# Nanobody side chains against a thioredoxin family protein

The target is a thioredoxin family protein from Alphaproteobacteria, possibly a single domain of it. The binder is a 125-residue nanobody, numbered sequentially rather than by an antibody scheme. All structures and binding effects described here are computed, not measured.

Target sequence: MIKTFAFLFLSCVAQPAVADRILLMAEEEGCYWCDQWTFEIGAIYSKTTEGQSAPLKRYDLHAGPPPDITLAMPVNFTPTFMLIQDGVEVGRIEGYPGSNFFWGLLDQLIQQAPAVISSEG

Starting binder: QVQLVETGGGLVQAGGSLRLSCAASGRTISDYNIAWFRQAPGTEREFVALILVNGNAFYADSVKGRFVISRDNDKNMAYLQMNSLKSEDTAIYYCGAAPARRIRFPGSPSSYDYWGQGTQVTVSS

The site combines a target strand (V90 to E94), a helical face (N100 to Q112) and nearby loop residues M73, F77 and P97. The binder's CDR3 pairs with the strand through backbone hydrogen bonds, while CDR1, CDR2 and framework F47 meet the helix.

Each variant is compared with the reference, the best design up to that point. Residues belong to the binder unless labelled as the target's.

## R101N, R102I and F105K

With these CDR3 swaps in place, predicted binding is weaker than for the starting design. N101 keeps the backbone pairing with target R92 but loses the hydrogen bond to the backbone of target V90. I102 retains only target M73, giving up the salt bridge to target E94. K105 leaves target G95 and just grazes target E94. Losing the charge pair is a plausible cost, though no swap is isolated.

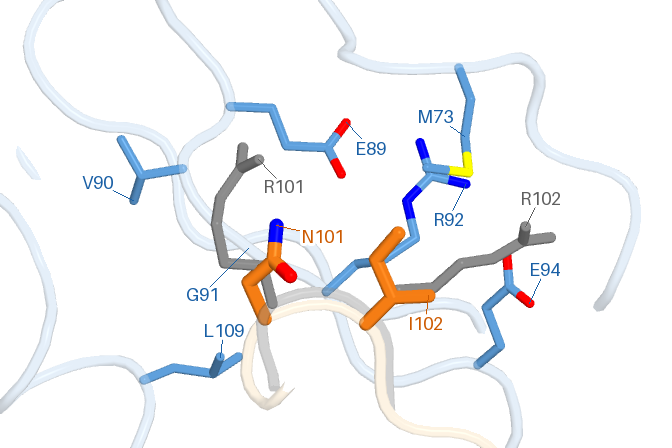
R101N and R102I near target M73, V90, R92 and E94, with old side chains gray, new ones orange and target residues blue. Only one of the repeated predictions is pictured each time, with dashes for its possible hydrogen bonds; the text goes by what most predictions agree on, which may be fewer bonds.

## I103Q

With I103Q, the binder is predicted to grip the target far better. In CDR3, I103 lies against target I93, L105 and L109 and makes backbone hydrogen bonds to target R92 and E94. Of these partners, Q103 keeps just target L105 and E94. The thinner contacts do not explain the gain, and I103Q joins the reference.

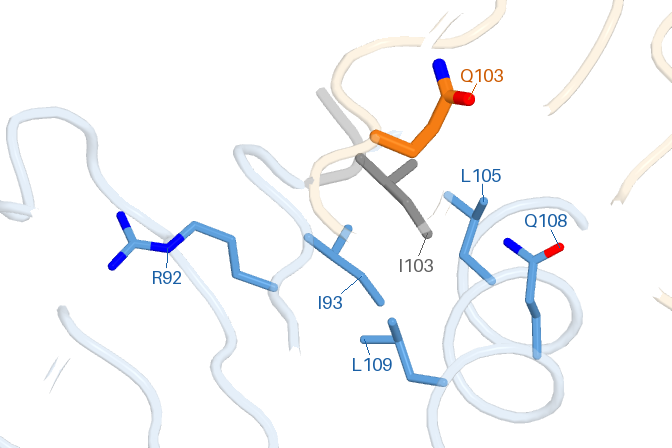
I103Q among target R92, I93, L105, Q108 and L109.

## L52I

The CDR2 swap L52I brings a decline in predicted binding. Leucine rests against target G104, L105 and Q108, whereas isoleucine misses target L105. V53 and A100 gain helix contacts, but N33 loses its hydrogen bond to target Q108. Branching closer to the backbone probably suits this surface less well.

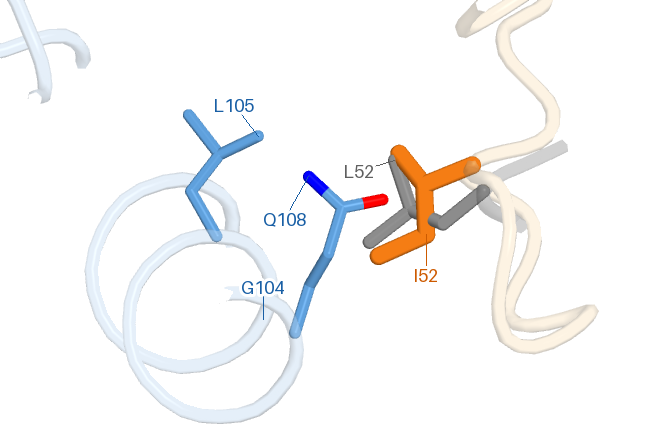
L52I beside target G104, L105 and Q108.

## A100W

A100W improves modelled binding. At this CDR3 position, alanine only skims target Q108, L109 and Q112. Tryptophan spans target V90, L109 and Q112, so its broad ring likely covers greasy surface between strand and helix that a methyl group leaves open. N54 also settles against target Q108 and Q111, while F105 leaves target G95. A100W is carried forward.

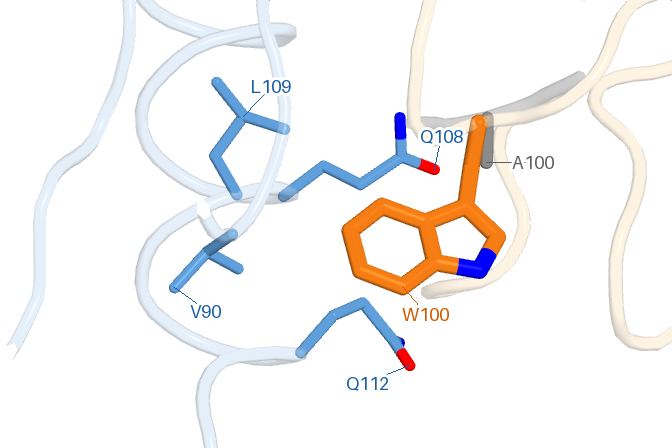
A100W with target V90, Q108, L109 and Q112.

## N33H

For N33H in CDR1, the predicted change in binding is negligible. Histidine preserves the hydrogen bond to target Q108 and adds packing against it, but V53 loses its backbone bond to the same residue. These effects may offset each other, and N33 stays.

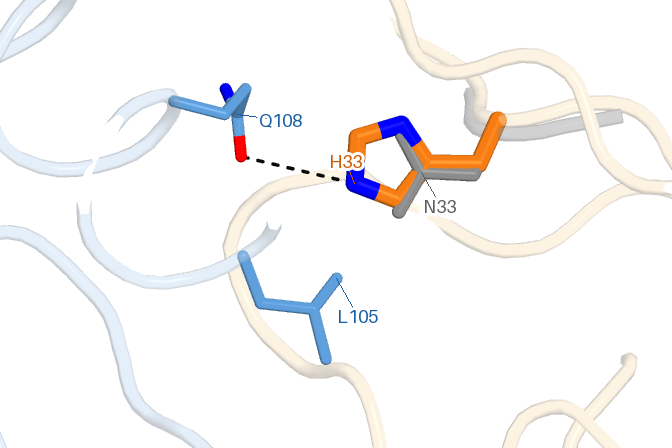
N33H near target L105 and Q108.

## L52R, F58L and F105L

With these swaps in place, predicted binding is far weaker, and the binder cannot be placed reliably. In the reference, L52 touches target L105 and Q108, F58 covers target N100 and F101, and F105 meets target P97. Adding charge and removing aromatic rings could disrupt this largely nonpolar packing, but the new contacts are unknown.

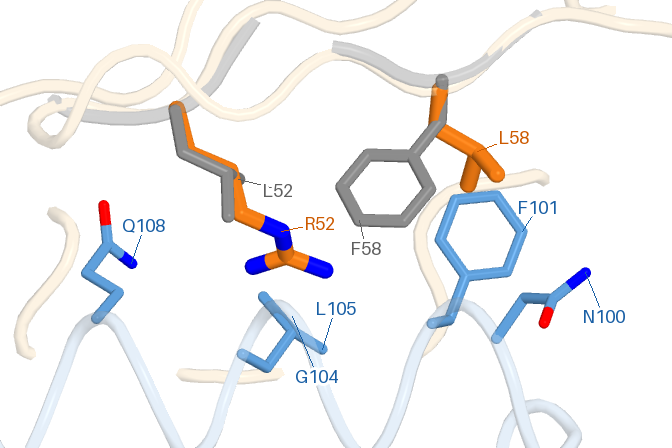
L52R and F58L laid onto the earlier design's pose, with target N100, F101, G104, L105 and Q108.

## G107L

With G107L, the modelled grip is about the same. This CDR3 glycine has no consistent partner, while leucine reaches target F101. That ring already meets several binder side chains, so further cover may add little. The swap is not retained.

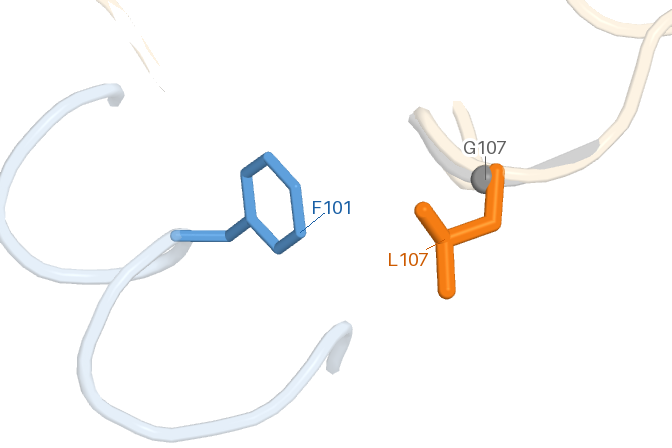
G107L beside target F101.

## R104Y

Changing R104 to tyrosine in CDR3 leaves predicted binding essentially level. Both side chains lie against target E94. Tyrosine also reaches target F77, and F105 picks up target G95 and Y96. Positive charge seems dispensable here, but the added packing brings no clear benefit, so R104 remains.

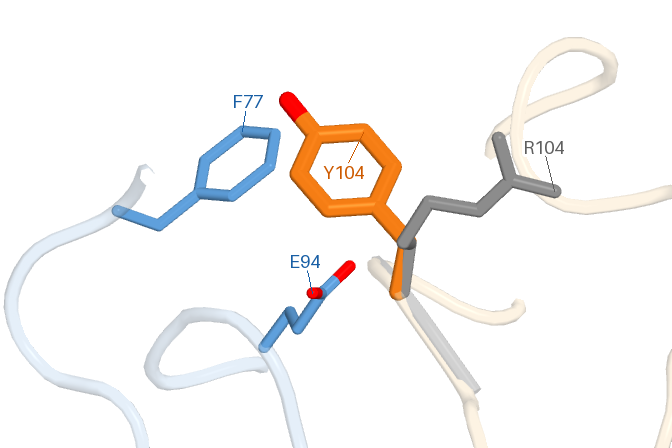
R104Y with target F77 and E94.

## N56H, W100A and R102H

Together, these swaps reduce computed binding. Position 56 in CDR2 only brushes target G104 either way. A100 surrenders tryptophan's packing against target V90, L109 and Q112. H102 keeps arginine's neighbours but replaces the salt bridge to target E94 with a hydrogen bond. Undoing the earlier A100W gain probably contributes, and the cost of R102H cannot be separated out.

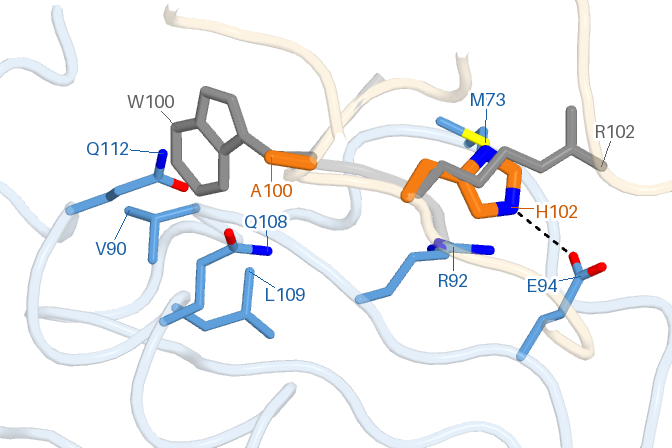
R102H and W100A with target M73, V90, R92, E94, L109 and Q112.

## N56Q

For N56Q, no real change in binding is predicted. The longer amide still only brushes target G104, which suggests a peripheral position. Elsewhere, F105 gains target G95 and N54 loses packing against target Q111. The reference stands.

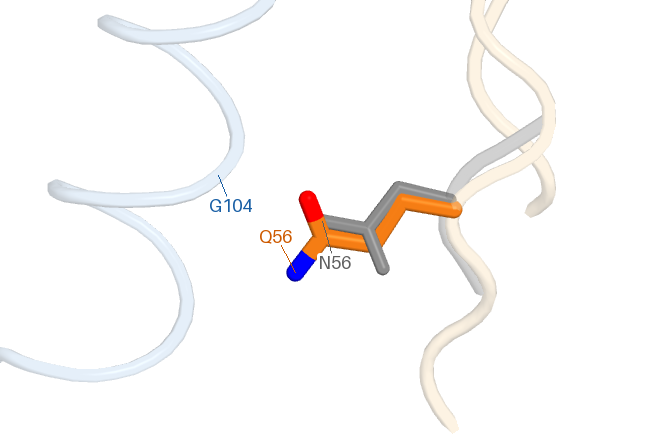
N56Q near target G104.

## L52N

With L52N in place, binding is expected to be weaker. Asparagine keeps target Q108 and hydrogen bonds to the backbone of target G104, but loses target L105. As with isoleucine, extra helix contacts from V53 apparently fail to replace leucine's nonpolar fit.

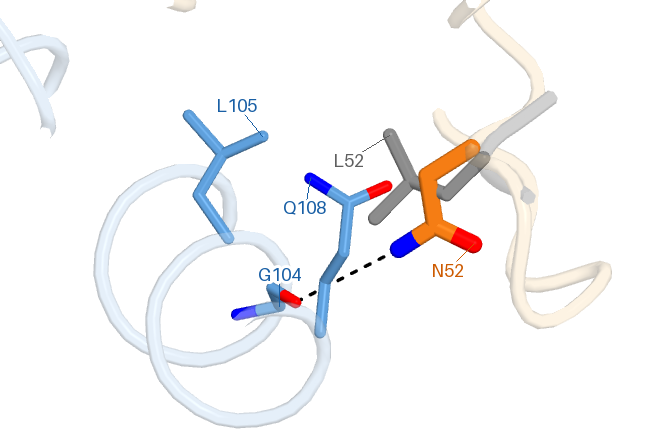
L52N beside target G104, L105 and Q108.

## V53I

With V53I in CDR2, the predicted grip is much the same. The backbone hydrogen bond to target Q108 survives, and the larger side chain leans on target Q108 and Q112. Meanwhile, N33 loses its bond to target Q108 and N54 its packing there. This looks like an even trade, and V53 stays.

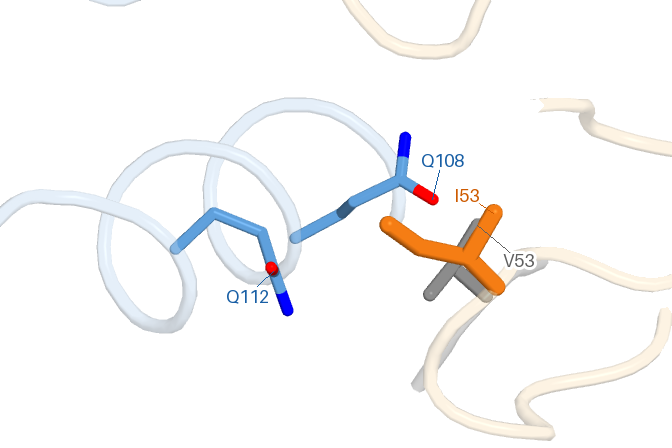
V53I against target Q108 and Q112.

## Q103K

Q103K causes a large decline in predicted binding. Like glutamine in the current reference, lysine touches target L105 and pairs through its backbone with target R92 and E94. It adds a hydrogen bond to target Q108, while V53 loses its own and N54 loses packing against target Q111. Contacts alone hardly explain so large a drop. A positive charge may be costly beside the target's leucines and R92, where neutral glutamine is accommodated.

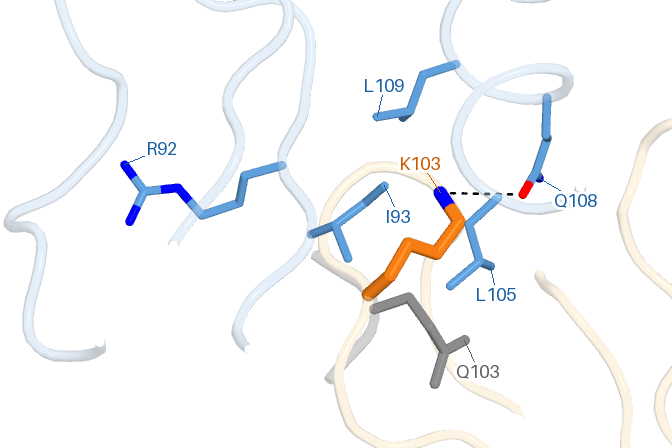
Q103K among target R92, I93, L105, Q108 and L109.

## L52E

L52E sharply reduces modelled binding. Glutamate keeps target Q108 but loses target L105, while Q103 gains hydrogen bonds to target Q108 and the backbone of target L105. A carboxylate with no charged partner probably pays heavily for shedding water, on top of the lost leucine contact.

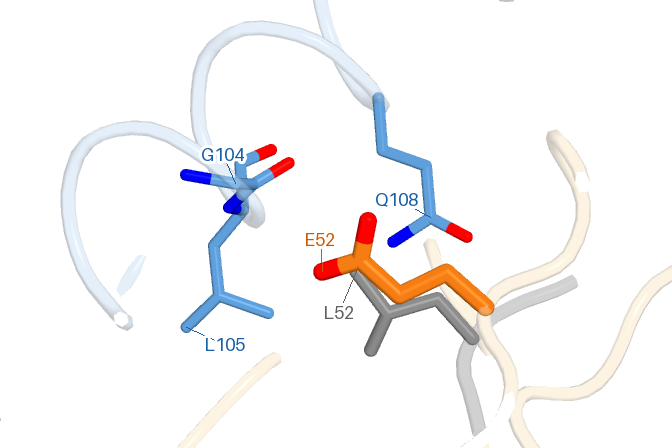
L52E beside target G104, L105 and Q108.

## L50Y, N54G and F105A

For this combination, the predicted change in binding is an increase. In CDR2, Y50 keeps leucine's contact with target F101 and extends to target L105. G54 gives up asparagine's packing against target Q108 and Q111 and its hydrogen bond to the latter. A105 only grazes target P97, which phenylalanine rested against, and target E94. Tyrosine's wider coverage is a plausible source of the gain, but it is not tested alone. All three swaps enter the reference.

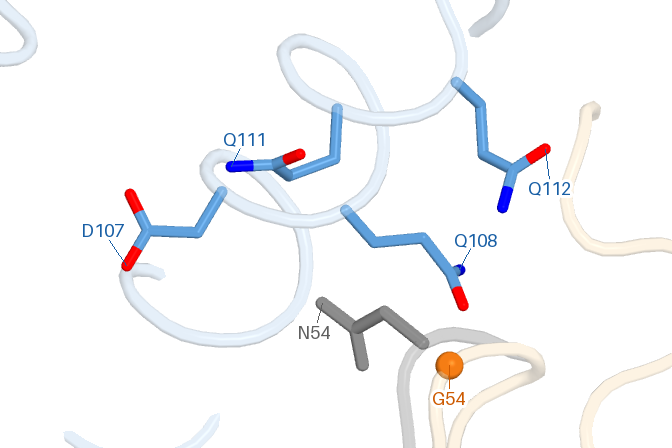
N54G near target D107, Q108, Q111 and Q112.

## N33Q, V53L and G107A

With these swaps in place, predicted binding is far weaker, and no dependable bound arrangement emerges. In the reference, N33 and the V53 backbone both hydrogen bond to target Q108, while G107 sits at the edge of target F101. Enlarging both partners of that glutamine may crowd it. However, each position tolerates a different single swap in earlier references, so the cause remains open.

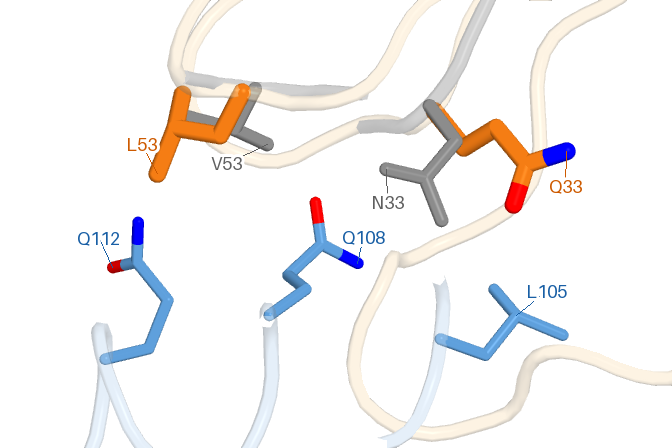
V53L and N33Q laid onto the earlier design's pose, with target L105, Q108 and Q112.

## The resulting design

The best design carries L50Y, N54G, A100W, I103Q and F105A. Its predicted binding is far better than that of the starting binder, and its interface is modelled with confidence.

Final binder: QVQLVETGGGLVQAGGSLRLSCAASGRTISDYNIAWFRQAPGTEREFVAYILVGGNAFYADSVKGRFVISRDNDKNMAYLQMNSLKSEDTAIYYCGAAPWRRQRAPGSPSSYDYWGQGTQVTVSS

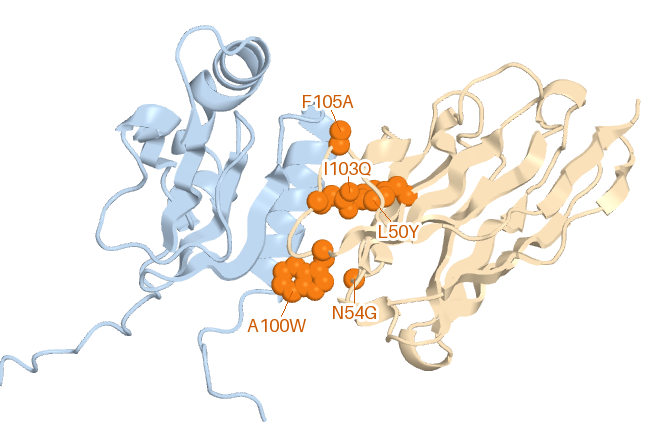
The final complex, with the target pale blue, the binder pale orange and side chains that differ from the start as orange spheres.

## What this target wants

Along the target strand, the predictions favor CDR3 backbone pairing with target R92 and E94. Neutral glutamine at binder position 103 gives the clearest gain, and tryptophan at 100 helps, apparently by covering target V90, L109 and Q112. R102 is worth keeping for its salt bridge to target E94, although it is only ever replaced alongside other swaps.

On the helix, the favored design surrounds target F101 with F47, Y50, F58 and P106, and holds target Q108 through N33 and the V53 backbone. Leucine is preferred at 52 over every alternative tried, even though Y50 takes over its contact with target L105 in the final model.

The predictions argue most strongly against glutamate at 52 and lysine at 103, and warn against enlarging 33, 53 and 107 together. Single swaps at 56, 104 and 107 make little difference, and the best design does without large side chains at 54 and 105. Added contacts alone are a poor guide to predicted binding on this surface.